The target is a homing endonuclease from Caudoviricetes.

Target sequence: MNIFVTSNDPFESARYLDDKRVNKMILESVQMLSTALILKGVDAPVKMSHVNHPCSIWVRSTRENYLWLCDHLEGLLNEKYNRYQKDHSYRQHLTYLREQSKNIPSLYLTPFVNCAANKEHNLNFHNVKSVPLAYKRYLLERWKRDNQKPTRYKQLIELDKISF

Starting minibinder: NDEERERALERAERYQEQLMRELRRNIEPASERLRRIQYRLSSLLSAAYEAAERGDEPEEVYREFRREARRVVEDAIRQ

Every structure and outcome below is a model's prediction, plausible but untested by experiment.

The first mutant, E50->N/E53->P on the binder's second helix, ranked level with the starting design, which remained the template, the best design so far and the basis for each new mutant. The glutamates had formed salt bridges with target K136 and R137, whereas their replacements only grazed the target's C-terminal tail. Both bridges were apparently dispensable.

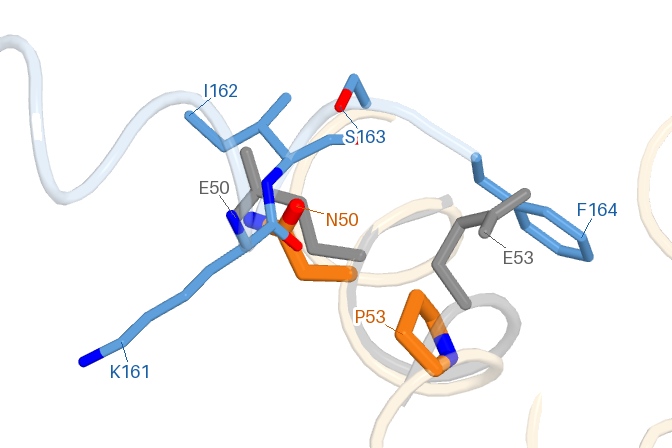
E50->N/E53->P near target K161, I162 and S163, with old side chains gray, new ones orange and target residues blue. Only one of the repeated predictions is pictured each time, with dashes for its possible hydrogen bonds; only those that persist from model to model count as bonds in the text.

With Q38->K/Y39->N, also on helix 2, predicted affinity fell. Q38 had rested against target L109, while Y39 lay against target D9, P10 and W68 and hydrogen-bonded to D71. The mutant could not be placed reliably. Losing the aromatic ring is a plausible cause, but either swap could have been responsible.

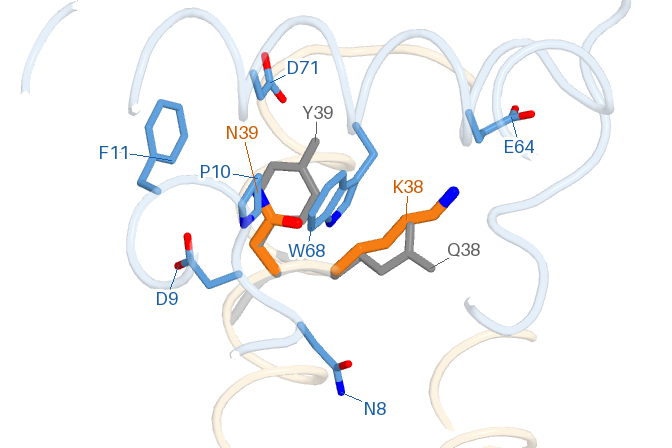
Q38->K/Y39->N overlaid on the template's pose, near target P10, W68 and D71.

Y39->R/E50->I ranked lower than the template. It removed both the tyrosine ring and the charge that paired with target K136. Arginine could in principle pair with target D71, but no dependable pose emerged to show whether it did.

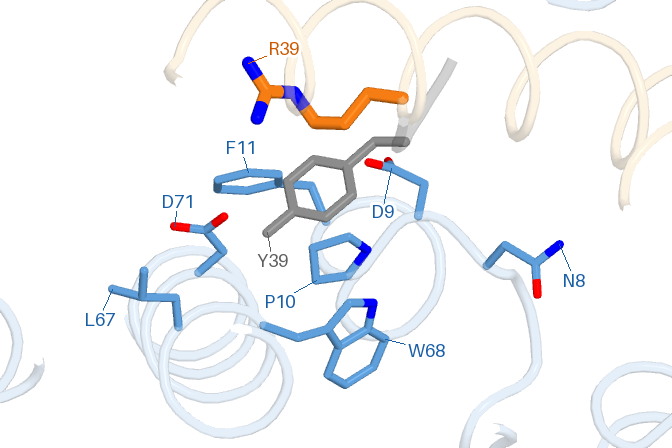
Y39->R among target P10, W68 and D71.

E6->Q/S46->E left predicted affinity about where it was. On helix 1, Q6 gave up the salt bridge to target K129. On helix 2, where serine had made little contact, E46 hydrogen-bonded to the target's N8 backbone, leaned on P132 and paired with K136, while binder E50 lost its packing against that lysine. Gains and losses may have cancelled.

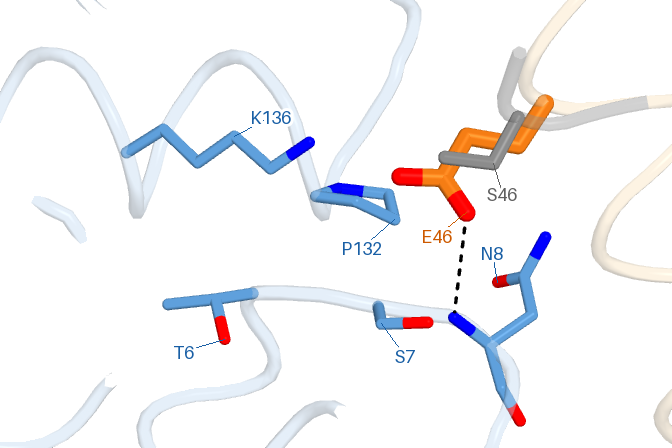
S46->E beside target N8, P132 and K136.

The modelled interaction got weaker with R35->K/Q38->H. In the template, R35 on helix 2 lay against target L67 and formed a salt bridge with D71, and Q38 touched target L109. Lysine keeps the charge but lacks arginine's broad, forked tip, which may matter here, though the mutant's placement was uncertain and the swaps cannot be separated.

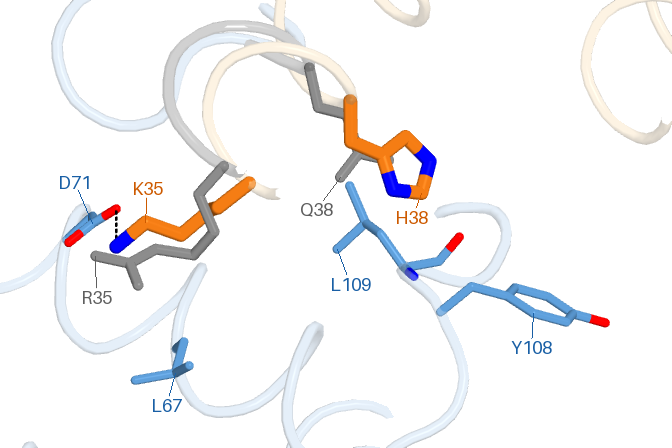
R35->K/Q38->H with target L67, D71, Y108 and L109.

The single swap Y49->W made no real difference to the ranking. The larger ring on helix 2 reached target K129 as well as S130, while binder E50 stopped packing against target K136. Extra aromatic surface seemed to offer little beside this polar loop.

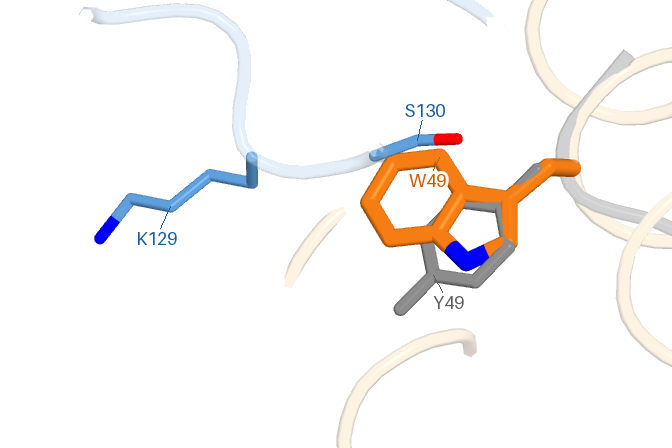
Y49->W next to target K129 and S130.

E53->V was predicted to bind about as well as the template. Glutamate had covered target L133 and paired with R137, and valine merely brushed them. Made alone, this swap was cleaner evidence that the bridge contributed little.

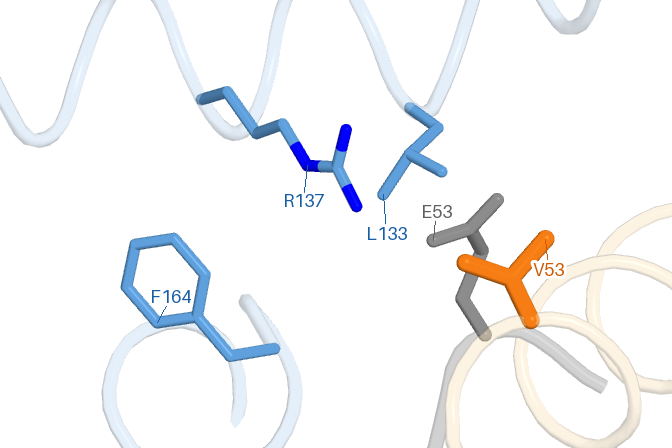
E53->V near target L133, R137 and F164.

For E6->D/E50->D, the modelled interaction held steady. The shorter acids kept their salt bridges to target K129 and K136, although D50 lost glutamate's packing against target K136 and I162. Side-chain length seemed to matter little here.

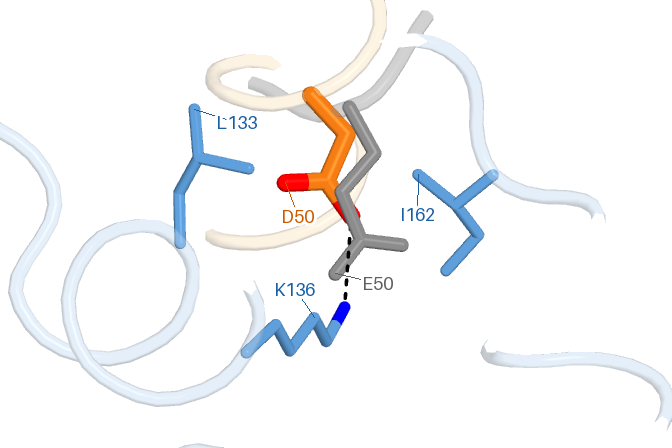
E50->D with target L133, K136 and I162.

Y39->H/R54->Q was predicted to bind worse, and its position on the target was unresolved. R54 on helix 2 had only skimmed target F164, so suspicion falls on position 39, where histidine may be too short to cover target P10 and W68 while also reaching D71.

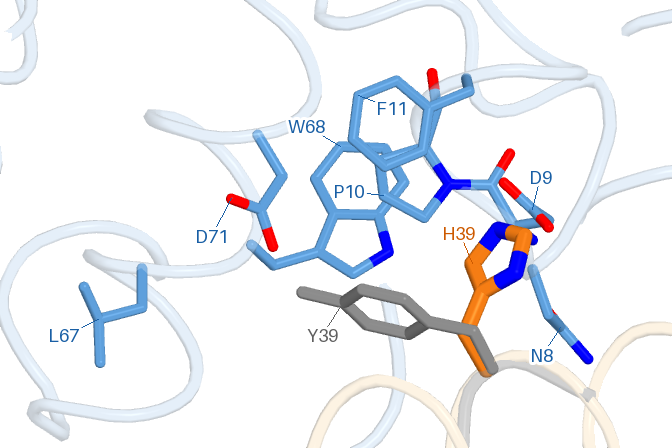
Y39->H overlaid on the template's pose, by target P10, W68 and D71.

Y39->R/E50->R ranked lower, again without a trustworthy pose. Besides removing the tyrosine's contacts, it put a positive charge where E50 had paired with target K136. Repulsion is possible, although Y39->R had also fared poorly alongside the uncharged I50.

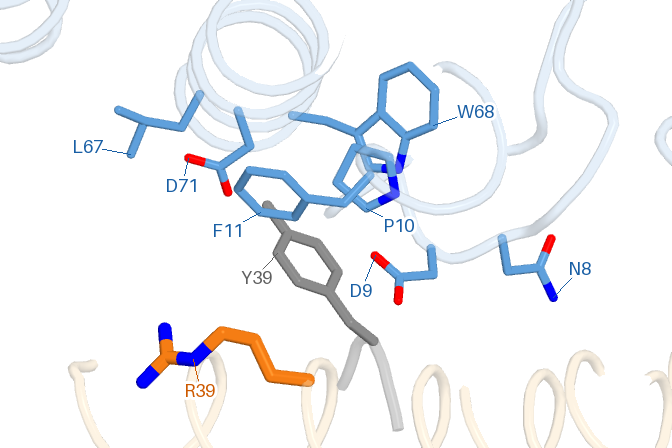
Y39->R shown with target P10, L67, W68 and D71.

With E6->M/Y39->R, predicted affinity rose sharply, and this mutant became the template. R39 lay against target P10 and W68 and replaced tyrosine's hydrogen bond to D71 with a salt bridge. M6 lost the bridge to target K129 and found no stable partner. The binder also shifted, giving helix 1 new contacts: E13 paired with target K129, E17 hydrogen-bonded to target Y108, and M20 settled against that ring. Binder E50 let go of target K136.

Y39->R had ranked lower in both pairings with an E50 swap, so arginine alone is a poor explanation. The gain probably came from the new pose, though the contacts do not reveal what triggered the shift.

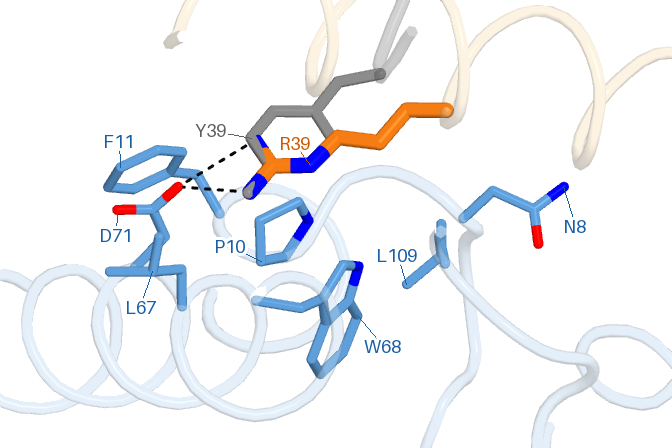
Y39->R amid target P10, W68, D71 and L109.

On this template, E17->V/S42->T ranked far lower and yielded no reliable pose. Valine cannot make E17's hydrogen bond to target Y108, and threonine adds a branch where S42, on helix 2, sat against target N8. The lost bond, an awkward fit or both could explain the drop.

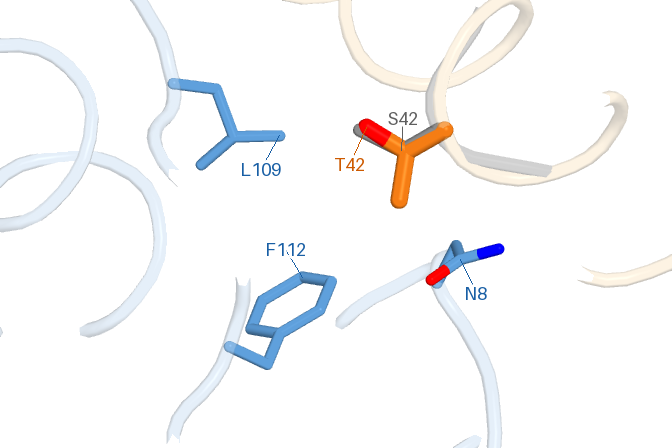
S42->T overlaid on the template's pose, near target N8, L109 and F112.

M20->L/E50->K made the modelled interaction much weaker. M20 had rested on target Y108, and E50 in the shifted pose had hydrogen-bonded to target S130 and touched L133. Branched leucine may fit the ring less well than flexible methionine, and lysine may be repelled by target K136, but without a credible pose neither idea could be checked.

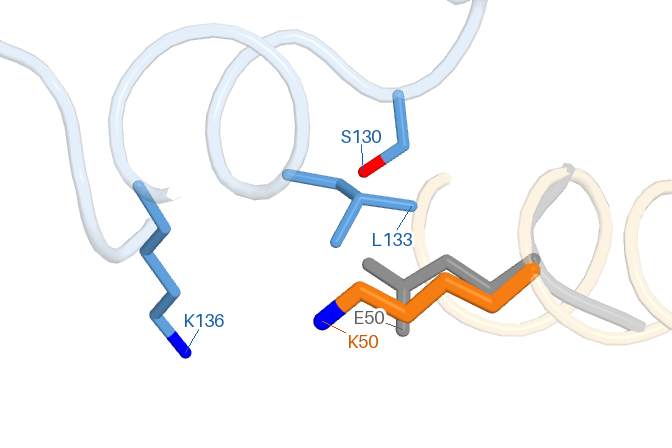
E50->K overlaid on the template's pose, beside target S130, L133 and K136.

R39->Y/R71->Q was predicted to bind better and became the template. The restored tyrosine kept the packing against target P10 and W68, added L109, and traded the D71 salt bridge for a hydrogen bond. Binder S42 gained a hydrogen bond to target N8, although R35 again sat near the like-charged target R98. Binder position 71, on helix 3, had no lasting contact before or after, so the ring's broader packing is the likelier, though unproven, cause.

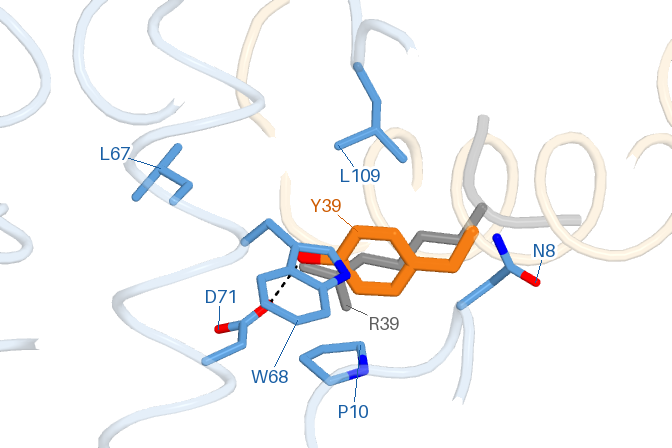
R39->Y with target P10, W68, D71 and L109.

Predicted affinity rose with S42->H, which was carried forward into the template. Serine had touched and hydrogen-bonded to target N8. Histidine kept that packing, with a backbone hydrogen bond to N8, and also reached target L109, lying against it and hydrogen-bonding to its backbone. This lone swap earns the credit, probably because a flat, polar ring can span the two target loops.

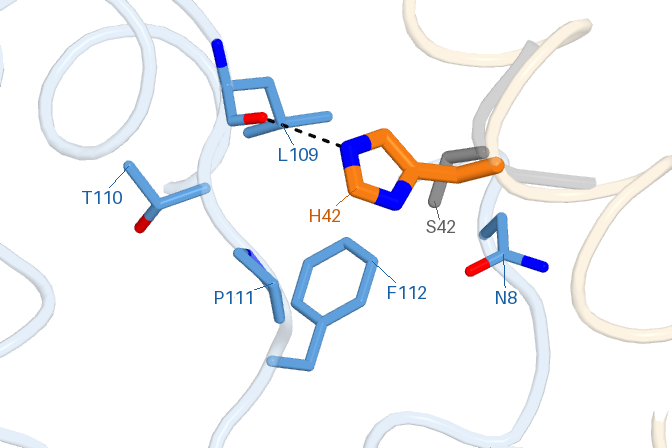
S42->H near target N8, L109, T110 and P111.

R21->M/E53->A ranked about the same and was not kept. On helix 1, M21 made fuller contact with target Y108 than arginine had, while A53 lost the bridge to target R137. Since that bridge had seemed dispensable earlier, the added packing was probably worth little too.

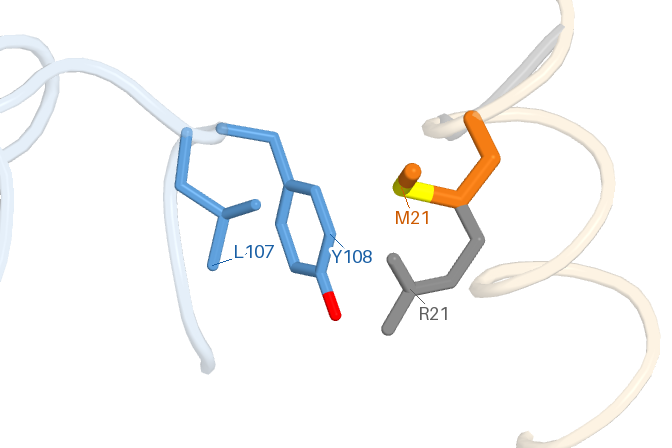
R21->M beside target L107 and Y108.

With A30->K/R35->Y, predicted affinity fell steeply. A30, in a binder loop, had touched target R63, and R35 had lain along target E64 and L67 while pairing with D71. Neither replacement held a contact. The binder moved, and its Y39 lost both the hydrogen bond to target D71 and the packing against L109. Placing lysine beside R63, removing the salt bridge or both may have dislodged it.

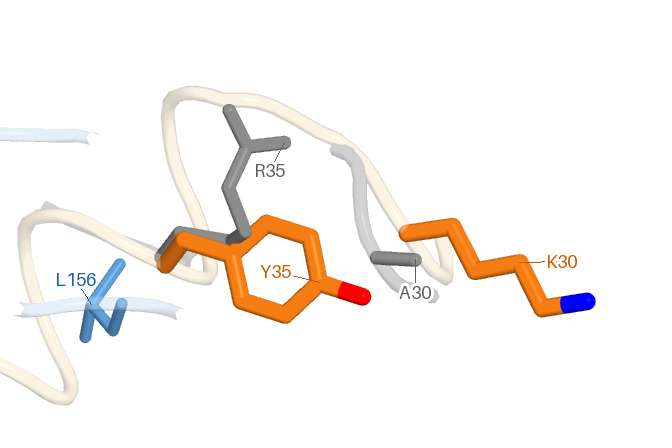
A30->K/R35->Y with the old binder overlaid on the new pose and target L156 drawn.

The best design was the S42->H mutant, which carried E6->M/S42->H/R71->Q relative to the start. It ranked far higher than the starting design, and its interface was predicted with confidence.

Final sequence: NDEERMRALERAERYQEQLMRELRRNIEPASERLRRIQYRLHSLLSAAYEAAERGDEPEEVYREFRREARQVVEDAIRQ

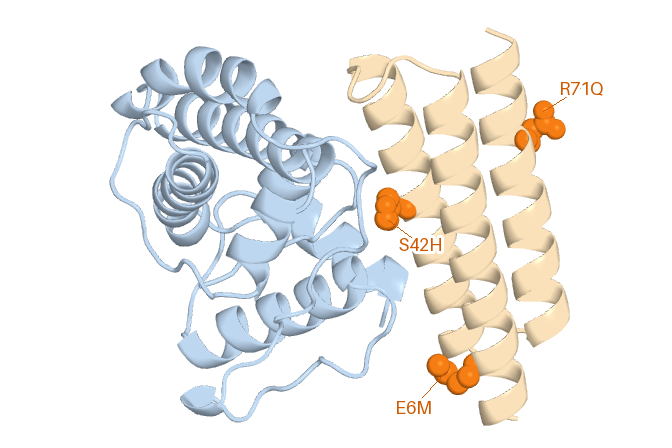
The final complex, with the target pale blue, the binder pale orange and side chains that differ from the start as orange spheres.

The predictions favor a binder anchored through helix 2, with arginine at 35 and tyrosine at 39 both engaging target D71, and the ring covering target P10, W68 and L109. Arginine also served at 39, but only in one combination. Position 42 is best filled by histidine, a polar ring linking target N8 and L109, with Q38 also hydrogen-bonding to the L109 backbone. Helix 1 extends the interface, with an acid at 17 and methionine at 20 meeting target Y108, E13 pairing with target K129, and R24 bonding to the backbone of target S106 and L107.

Binder position 53 appears permissive, and a larger ring at 49 brought no predicted gain. Position 50 seems to prefer an acid or a small polar residue to isoleucine or a positive charge. The predictions also argue against smaller polar residues at 39, lysine at 30, threonine at 42, and replacing E17, M20, R35 or Q38, though each of these warnings rests on swaps made in pairs.